The starting design is a 94-residue, largely helical minibinder with no confidently modelled position on its target, a Spirochaetota metallophosphoesterase (possibly just one domain of it). All structures and binding outcomes here are computed, not measured.

Target sequence: MKTLKILCVADEVDLLVYSSSIRERFGDIDLILSAGDLPGEYLGFIASMLNRPMISVAGNHDPDDRASGNWISGGLSIENMQERDRTGLGRLSFGIRKEAGISVLGIPGSMLYNGGVNQYSDASMKLKLLLLAPLLLARRLLKGRGVDIILAHAPPRGIHDAGDRCHQGFTAFNWLIHLAAPSYFVHGHIHVYDSRQARQEKYGETAIVNVYGHRVLTMELGK

Starting design: DDDFDFDFDAFTEELEEAFAPEIDSLEKLINLLAKILQAAASGDEEEADKAMKKFKKQMRAGEKKGSNGSGAYKRLLKAIRRLFRFIERFMRRR

Computed backbone of the complex, before any changes:
């Protein structure tokens, strides 16, 4: 059994990460995950300084990845994932990628509130995830889990979400977690300014984690 | 014509509005497949067989509802049926 460390970032540049001390503080990181709404310069700094794999998803304030075309047909192949990763930031959009022995499903965007880019209704999110469901179930049969981590920008409904339209979570994610049985559901989007606000909740066997700013997770390979 | 501009969000909204019962049927089938896998993983063969019988019943109902349904619905049903047959065969060969 090998313990891996995962640096997760989201939403705001974190000065503990964006620092000349990043190698000393985070030198033992195996995988970097970005849940979106972060500047490319910041992500580039992290990637170059740590020299570890990075996977990211777009938030509602990030550029529109859908402009690249056939996201559904392309999100399930390595060639199409590489084509979508033109930014060098490991960008995923309704796709699965394996890095450092960890499989990650990337889901961009927030709840629809003004018709902007990377925004979805709860129903449209469910439909997109239904198209992935046969693949996730096949992976669960063959590998024990649909994926190890779900990386999303927005939270599930009723867990770490807020009441306004922009920050309301997706019920499709609560369903997806039961379907894919990941170890972690990692999200941002919901800013945490009060240390008393919960950042992690258990949902079945899955830990749902708000990684606003930064957070380090551990994972045991072989489970 | 290889240049295809597709408004996925408008298409998705139109499909959801027109075919809500089909989406509900697909979700029920997926949930039954997940129950089969969960029961099999826990070694509960009786529960797995029960869930497989429920899947077959729901699949017939889903095919009946979708006889006039969209091509996307019919393709997803076919993929779900193929996955079920693979699971059923896989479980019997273990």
């Amino acid at each position: 059994m090998k313990t891996l460390k995962i640096l997760c970032v989201a939403d705001e540049v974190d000065l503990l990460v964006y620092s000349s001390s990043i190698r000393e503080r985070f030198g033992d990181i195996d995988l970097i995950l970005s849940a979106g709404d972060l500047p490319g310069e910041y992500l580039g700094f992290i990637a170059s300084m740590l020299n570890r794999p990075m996977i990211s998803v777009a938030g509602n304030h990030d550029p529109d990845d859908r402009a690249s075309g056939n996201w559904i047909s392309g999100g399930l192949s390595i060639e199409n994932m590489q084509e979508r990763d033109r930014t060098g930031l490991g960008r995923l959009s309704f796709g699965i990628r394996k890095e450092a022995g960890i499989s990650v499903l990337g889901i961009p965007g927030s709840m629809l509130y003004n018709g902007g880019v990377n925004q979805y209704s709860d129903a449209s999110m469910k439909l997109k995830l239904l198209l992935l469901a046969p693949l996730l179930l096949a992976r669960r049969l063959l590998k024990g889990r649909g994926v190890d981590i779900i990386l999303a920008h927005a939270p599930p409904r009723g867990i770490h979400d807020a009441g306004d339209r922009c920050h309301q979570g997706f019920t499709a994610f609560n369903w997806l977690i039961h379907l894919a049985a990941p170890s972690y559901f990692v999200h941002g989007h919901i800013h945490v300014y009060d240390s008393r606000q919960a950042r992690q909740e258990k949902y079945g066997e899955t830990a749902i984690v708000n990684v606003y700013g930064h957070r380090v997770l551990t994972m045991e390979l072989g489970k | 014509d290889d240049d295809f501009d597709f408004d996925f969000d408008a298409f998705t909204e139109e499909l959801e509005e027109a075919f809500a019962p089909e989406i509900d049927s697909l979700e029920k089938l997926i949930n039954l497949l997940a129950k089969i896998l969960q029961a099999a993983a826990s070694g509960d063969e009786e529960e797995a067989d029960k869930a497989m019988k429920k899947f077959k019943k729901q699949m017939r109902a889903g095919e009946k509802k979708g006889s006039n349904g969209s091509g996307a619905y019919k393709r997803l049903l076919k993929a779900i049926r193929r996955l079920f047959r693979f699971i059923e065969r896989f479980m019997r060969r273990r």

Mutations are always in the binder. Each variant is compared with the parent sequence, the best design so far, and replaces it only if predicted to be better.

## Variant 1

Problem: Glu13 in helix 1, Ile30 in helix 2 and Ile80 in helix 4 have no reliable contacts. Would Glu13Pro/Ile30Gln/Ile80Val make predicted binding worse or better?

Solution: Worse. The binder still has no settled position, so contacts cannot explain this. Proline may disrupt helix 1, and glutamine replaces a hydrophobic side chain with a polar one.

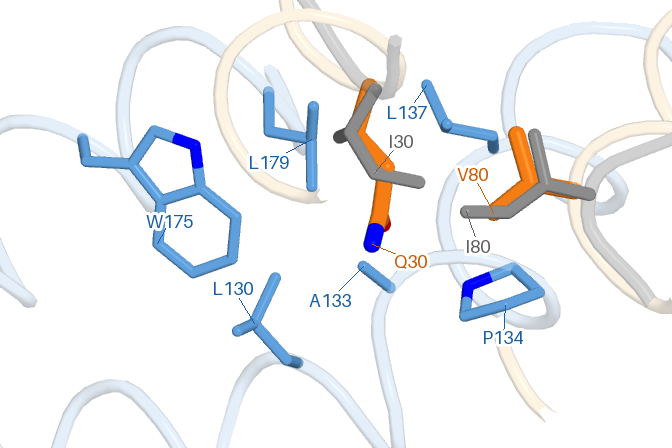
Ile30Gln and Ile80Val with target Leu130, Pro134 and Leu137, showing old side chains in gray, new ones in orange and target residues in blue. The close-ups each come from a single predicted structure, whose polar contacts are dashed; the text counts only contacts that most of the models share.

## Variant 2

Problem: Ile23 and Ala34 in helix 2 and Phe90 in helix 4 also lack known partners. Is Ile23Leu/Ala34Gly/Phe90Lys predicted to retain less affinity than the parent sequence?

Solution: Yes, it retains less, and placement stays uncertain. Glycine may loosen the helix, while lysine puts a charge where a hydrophobic ring was.

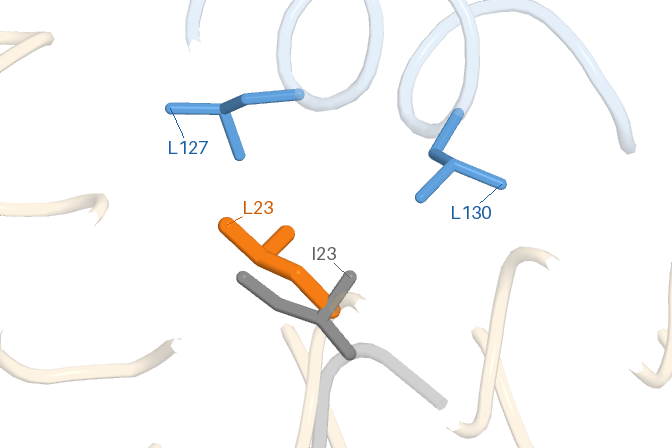
Ile23Leu with target Leu127 and Leu130.

## Variant 3

Problem: Ala34 and Ala41 in helix 2 and Leu76 in helix 4 have no established contacts. How does Ala34Thr/Ala41Arg/Leu76Met stack up against the parent sequence on predicted binding?

Solution: Ahead of it, and it becomes the parent sequence. A defined pose emerges, with Met76 against target Leu131 and Pro134. Thr34 grazes target Leu137, Arg140, His178 and Leu179, and Arg41 brushes target Arg140 and Gly144. Flexible methionine may suit this hydrophobic surface, though the mutations share the credit.

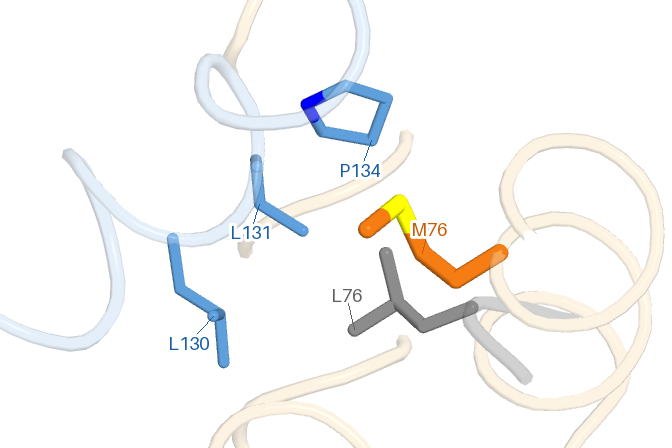
Leu76Met with target Leu130, Leu131 and Pro134.

## Variant 4

Problem: In helix 1, Phe8 lies against target Phe94, Lys128, Leu131 and Leu132, and Leu15 against target Leu127 and Leu131. Loop residue Asp3 hydrogen-bonds to the backbone of target Lys98, and Glu27 in helix 2 forms a salt bridge with target Lys126. Would Asp3His/Phe8Ala/Leu15Ser/Glu27Pro make modelled binding worse or better?

Solution: Much worse. The defined pose disappears, plausibly because two hydrophobic anchors shrink while proline strains a helix.

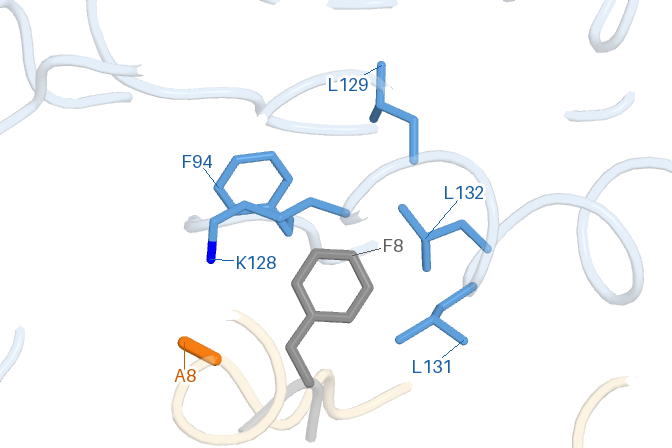
Phe8Ala with target Phe94, Lys128, Leu131 and Leu132.

## Variant 5

Problem: Leu83 in helix 4 nestles against target Pro134, Leu137 and Ala138. Is Leu83Met expected to retain less affinity than the parent sequence?

Solution: Yes, far less. This one mutation leaves the binder without a reliable position. Both side chains are hydrophobic, so leucine's branched shape probably matters.

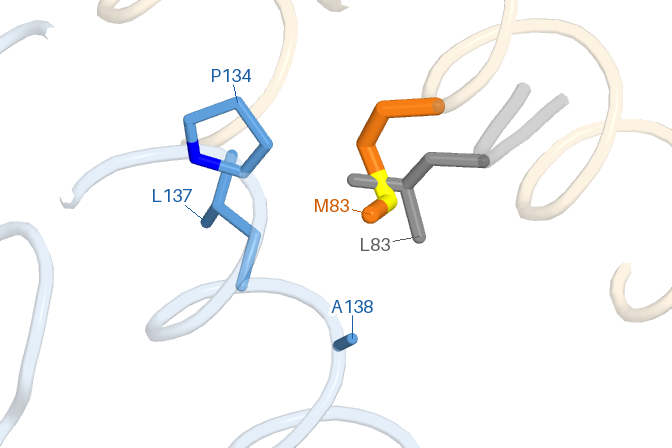
Leu83Met with target Pro134, Leu137 and Ala138.

## Variant 6

Problem: Phe8 sits by target Phe94, Lys128, Leu131 and Leu132. Leu33 in helix 2 meets target Leu137, and Phe86 in helix 4 covers target Leu141 and Leu142. How does Phe8Tyr/Leu33Phe/Phe86Tyr compare with the parent sequence on predicted binding?

Solution: Far behind it, with no dependable pose. The added hydroxyls may be costly to bury among leucines, or Phe33 may be too bulky.

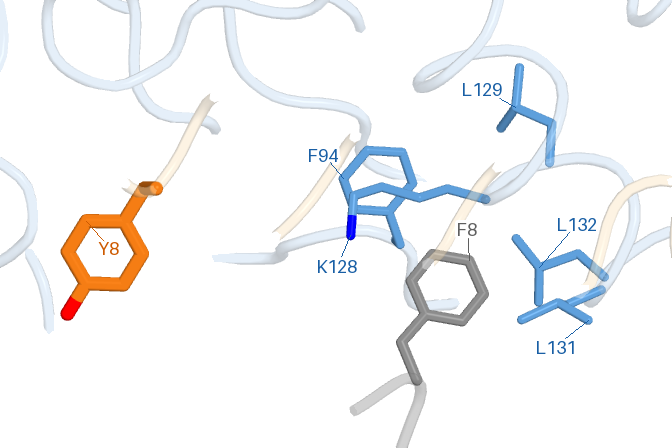
Phe8Tyr with target Phe94, Leu131 and Leu132, the variant laid onto the parent's pose.

## Variant 7

Problem: Leu83 still contacts target Pro134, Leu137 and Ala138. Would Leu83Ile make predicted binding worse or better?

Solution: Worse. Ile83 keeps target Pro134 and Ala138 but misses Leu137. The binder shifts, and its Phe86 leaves target Leu141 and Leu142. Isoleucine branches nearer the backbone, which again suggests that this site selects for shape.

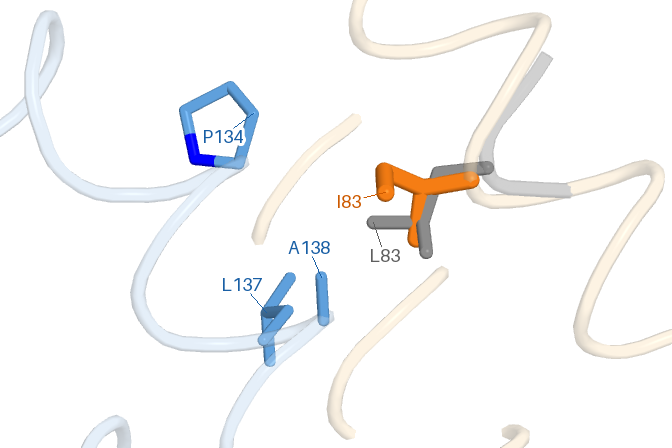
Leu83Ile with target Pro134, Leu137 and Ala138.

## Variant 8

Problem: Thr12 in helix 1 only skims target Lys128 and Leu131. Is Thr12His predicted to retain less affinity than the parent sequence?

Solution: No, it holds more, and His12 is carried forward. It makes no consistent target contact, so the contacts leave the gain unexplained.

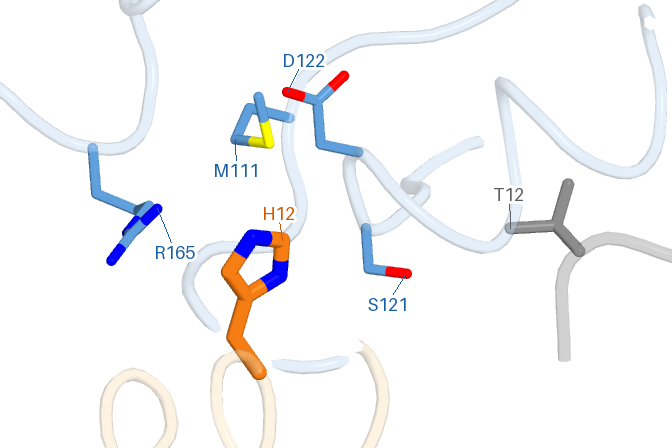
Thr12His with target Met111, Ser121, Asp122 and Arg165, the old binder laid onto the new pose.

## Variant 9

Problem: Asp3 now has no steady partner, Glu27 pairs with target Lys126, and Phe90 rests on target Leu141. How does Asp3Ser/Glu27Phe/Phe90Trp stack up against the parent sequence on computed binding?

Solution: Far ahead, and all three mutations are kept. Phe27 packs against target Lys126, Leu130 and Trp175, Trp90 stays on target Leu141, and Ser3 remains free. The pose shifts, bringing binder Phe4 onto target His178, Tyr203 and Gly204, while binder Met76 leaves target Leu131. Burying a ring at position 27 may outweigh the lost salt bridge, but that mutation is not tested alone.

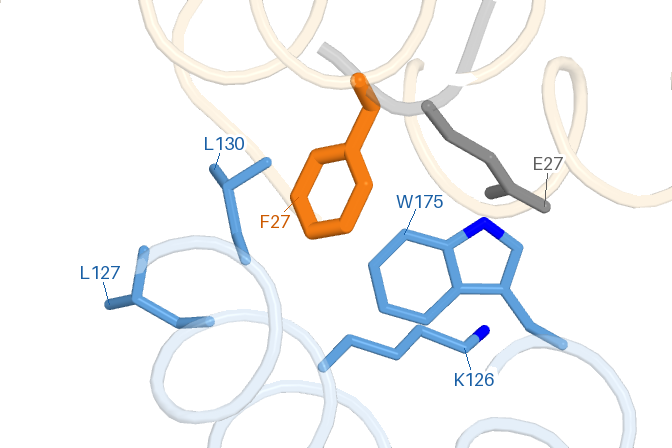
Glu27Phe with target Lys126, Leu130 and Trp175.

## Variant 10

Problem: Phe4, in the N-terminal loop, touches target His178, Tyr203 and Gly204. Would Phe4Asn make predicted binding worse or better?

Solution: Neither, roughly, so Phe4 stays. Asn4 finds no lasting partner, but binder Phe19 gains target Lys126 and binder Met76 regains target Leu131. Either these compensate or the loop contacts contribute little.

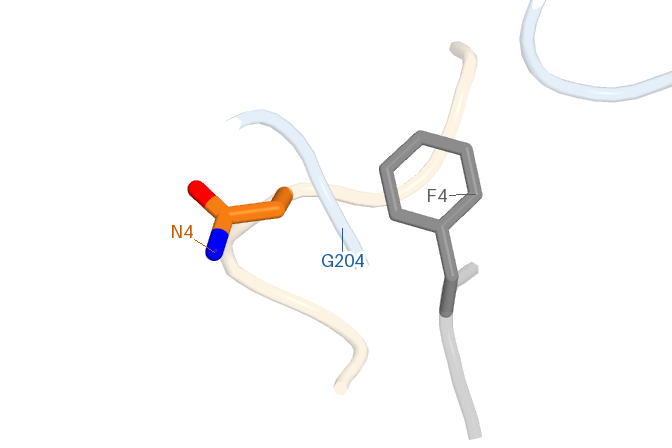
Phe4Asn with target Gly204, the old binder laid onto the new pose.

## Variant 11

Problem: Glu14 in helix 1 forms a salt bridge with target Lys126. Leu37 in helix 2 contacts target Arg140 and Leu141, and Leu83 contacts target Pro134, Leu137 and Ala138. Is Glu14Gln/Leu37Ala/Leu83Met expected to retain less affinity than the parent sequence?

Solution: Yes, it retains less. Gln14 keeps only a hydrogen bond to target Lys126, Ala37 scarcely reaches target Leu141, and Met83 loses target Pro134. Binder Arg41 also loses its backbone hydrogen bond to target Arg140. These losses probably outweigh binder Thr34's firmer packing against target Leu137 and His178.

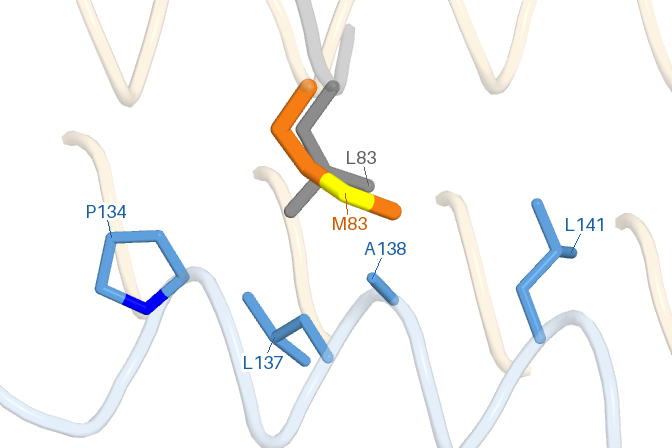
Leu83Met with target Pro134, Leu137, Ala138 and Leu141.

## Variant 12

Problem: Asp1 and Asp2 have no stable contacts. Loop residue Phe19 touches target Ala123 and Leu127, and Phe27 touches target Lys126, Leu130 and Trp175. Where does Asp1Arg/Asp2Lys/Phe19Tyr/Phe27Ile stand against the parent sequence on predicted binding?

Solution: Behind it. Arg1, Lys2 and Tyr19 make no steady contacts, and Ile27 keeps target Lys126 and Leu130 but loses Trp175. The pose shifts, adding helix 1 contacts and detaching binder Phe4. Isoleucine may be too short to span phenylalanine's site.

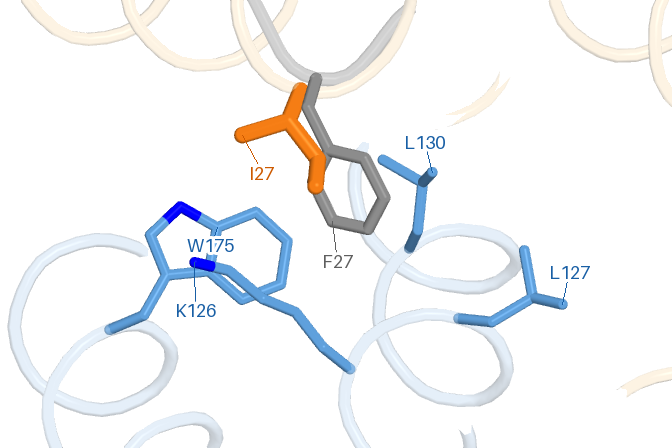
Phe27Ile with target Lys126, Leu130 and Trp175.

## Variant 13

Problem: Loop residue Phe6 contacts target Asn174, Trp175 and His178. Ile23 meets target Leu127, and Ile30 meets target Ala133, Pro134 and Leu137. Would Phe6Leu/Ile23Met/Ile30Leu make modelled binding worse or better?

Solution: Worse. The pose shifts and binder Leu6 and Phe4 disengage, though Met23 keeps target Leu127. Leu30 touches target Leu130 and Ala133, giving up Pro134 and Leu137. Isoleucine may fit here better, although the loop losses could also be responsible.

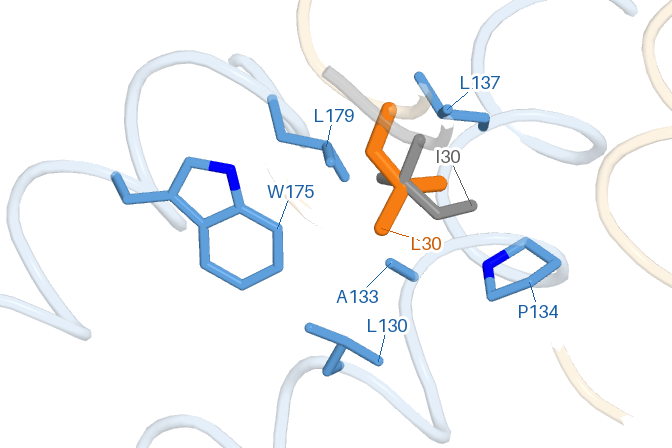
Ile30Leu with target Leu130, Ala133, Pro134 and Leu137.

## Variant 14

Problem: Phe19 lies on target Ala123 and Leu127, Leu26 in helix 2 on target Leu130, and Met76 on target Leu130 and Pro134. Is Phe19Leu/Leu26Val/Met76Leu predicted to retain less affinity than the parent sequence?

Solution: Yes, much less. Leu19 only grazes target Leu127. Val26 and Leu76 still reach target Leu130, but binder positions 76 and 79 both lose target Pro134. Shortening three side chains together probably loosens the packing.

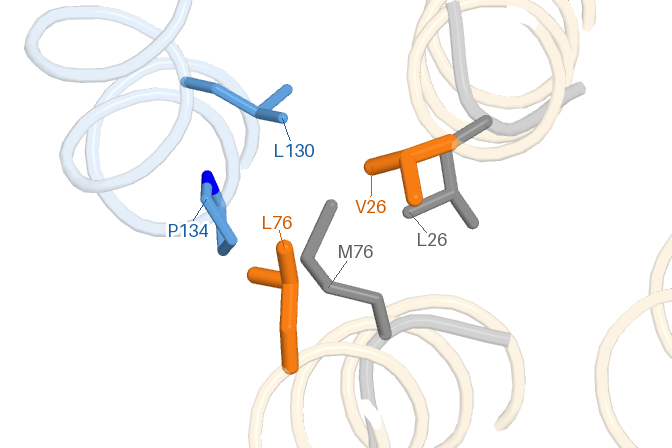
Met76Leu and Leu26Val with target Leu130 and Pro134.

## Variant 15

Problem: In helix 1, Phe8 now rests on target His178, and Phe11 on target Lys126 and Trp175. Thr34 brushes target Leu137, Arg140, His178 and Leu179. How does Phe8Leu/Phe11Met/Thr34Leu stack up against the parent sequence on predicted binding?

Solution: Ahead of it, making it the new parent sequence. The pose shifts, with Leu8 on target Leu131 and Leu132, Met11 on target Leu131, and Leu34 on target Leu137. Binder Phe4 loses its contacts, while binder Asp9 forms a salt bridge with target Lys128 and binder His12 hydrogen-bonds to target Ser124. Slimmer hydrophobic side chains may let helix 1 settle against the target's leucines.

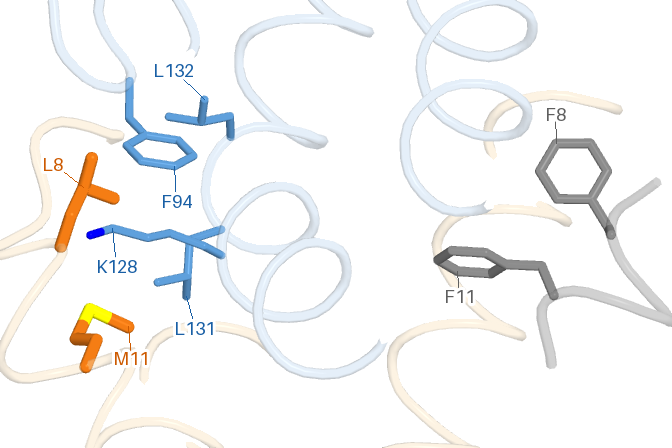
Phe8Leu and Phe11Met with target Phe94, Lys128, Leu131 and Leu132, the old binder laid onto the new pose.

## Variant 16

Problem: Met76 fits against target Leu130, Leu131 and Pro134. Would Met76Trp make predicted binding worse or better?

Solution: Much worse. Trp76 keeps target Leu131 and Pro134 but loses Leu130. As the pose shifts, binder Leu8 leaves target Leu131 and Leu132, and binder Asp9 loses its salt bridge. The rigid ring probably crowds a site that suits a long, slender chain.

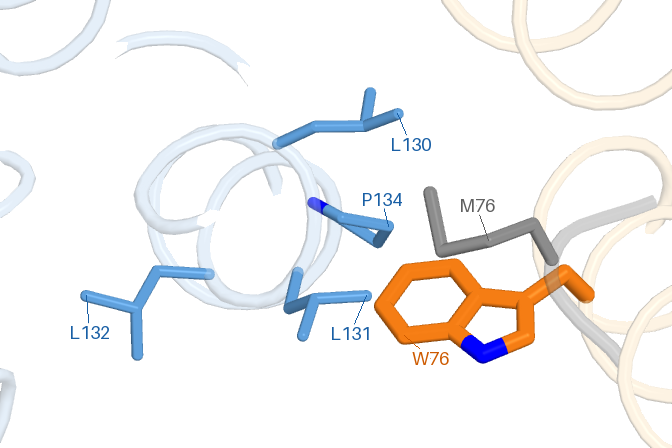
Met76Trp with target Leu130, Leu131, Leu132 and Pro134.

## Variant 17

Problem: Asp2 has no regular partner. His12 hydrogen-bonds to target Ser124 and packs against it and target Leu127 and Lys128. Leu37 touches target Arg140 and Leu141, and Ala79 in helix 4 touches target Pro134. Is Asp2Phe/His12Ala/Leu37Ile/Ala79Ile expected to retain less affinity than the parent sequence?

Solution: No, it holds more, and the mutations are kept. Phe2 reaches target Pro134 and Ala138, Ile37 adds target Leu137, and Ile79 stays on target Pro134. Ala12 only skims the surface, while binder Leu15 gains target Leu127 and binder Leu34 gains target Arg140. Broader hydrophobic packing plausibly outweighs the lost hydrogen bonds.

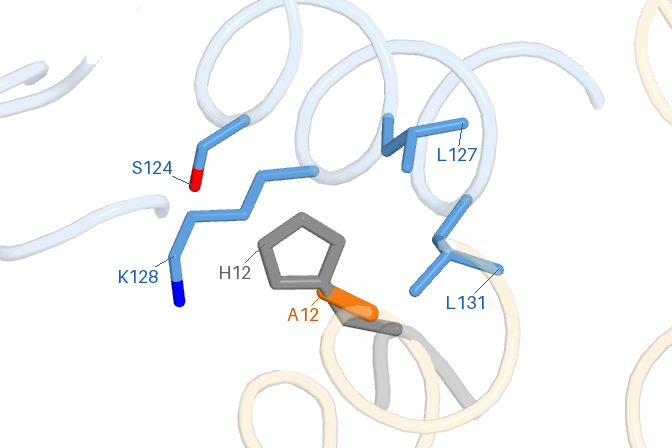
His12Ala with target Ser124, Leu127, Lys128 and Leu131.

## What the predictions favor

Variant 17 is the best design overall, with a confidently modelled interface and far better predicted binding than the start.

Final design: DFSFDFDLDAMAEELEEAFAPEIDSLFKLINLLLKIIQAARSGDEEEADKAMKKFKKQMRAGEKKGSNGSGAYKRMLKIIRRLFRFIERWMRRR

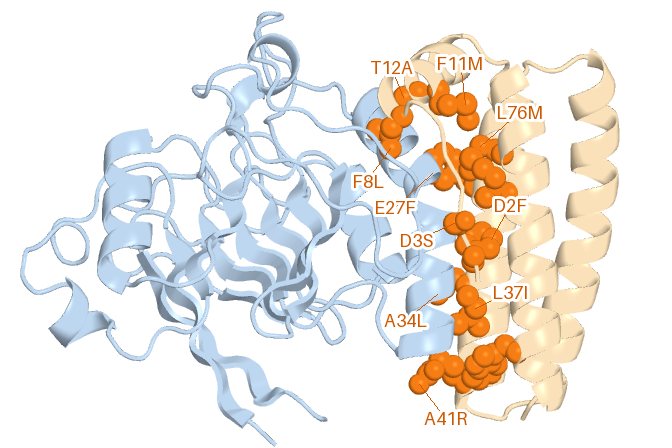
The final complex, with the target pale blue, the binder pale orange and side chains that differ from the start as orange spheres.

The predictions favor hydrophobic coverage of the target's helical stretch from Leu127 to Leu142. Binder Leu8, Met11 and Leu15 gather around target Leu131. Binder Ile30, Leu34 and Ile37 line target Leu137, and binder Phe86, Ile87 and Trp90 cover target Leu141. An aromatic ring at binder position 27 bridges to target Trp175. Polar contacts complete the interface, including binder Asp9 with target Arg66 and Lys128, and binder Arg41 with the backbone of target Leu141.

The clearest preferences, backed by single mutations, lie beside target Pro134: leucine over methionine or isoleucine at binder position 83, and methionine over tryptophan at 76. The binder's N-terminal loop changes partners between poses and seems a less dependable anchor. With less certainty, since these mutations come in groups, the predictions favor avoiding proline or glycine in the helices, polar groups at hydrophobic contacts, and side chains too short to reach the target's leucines.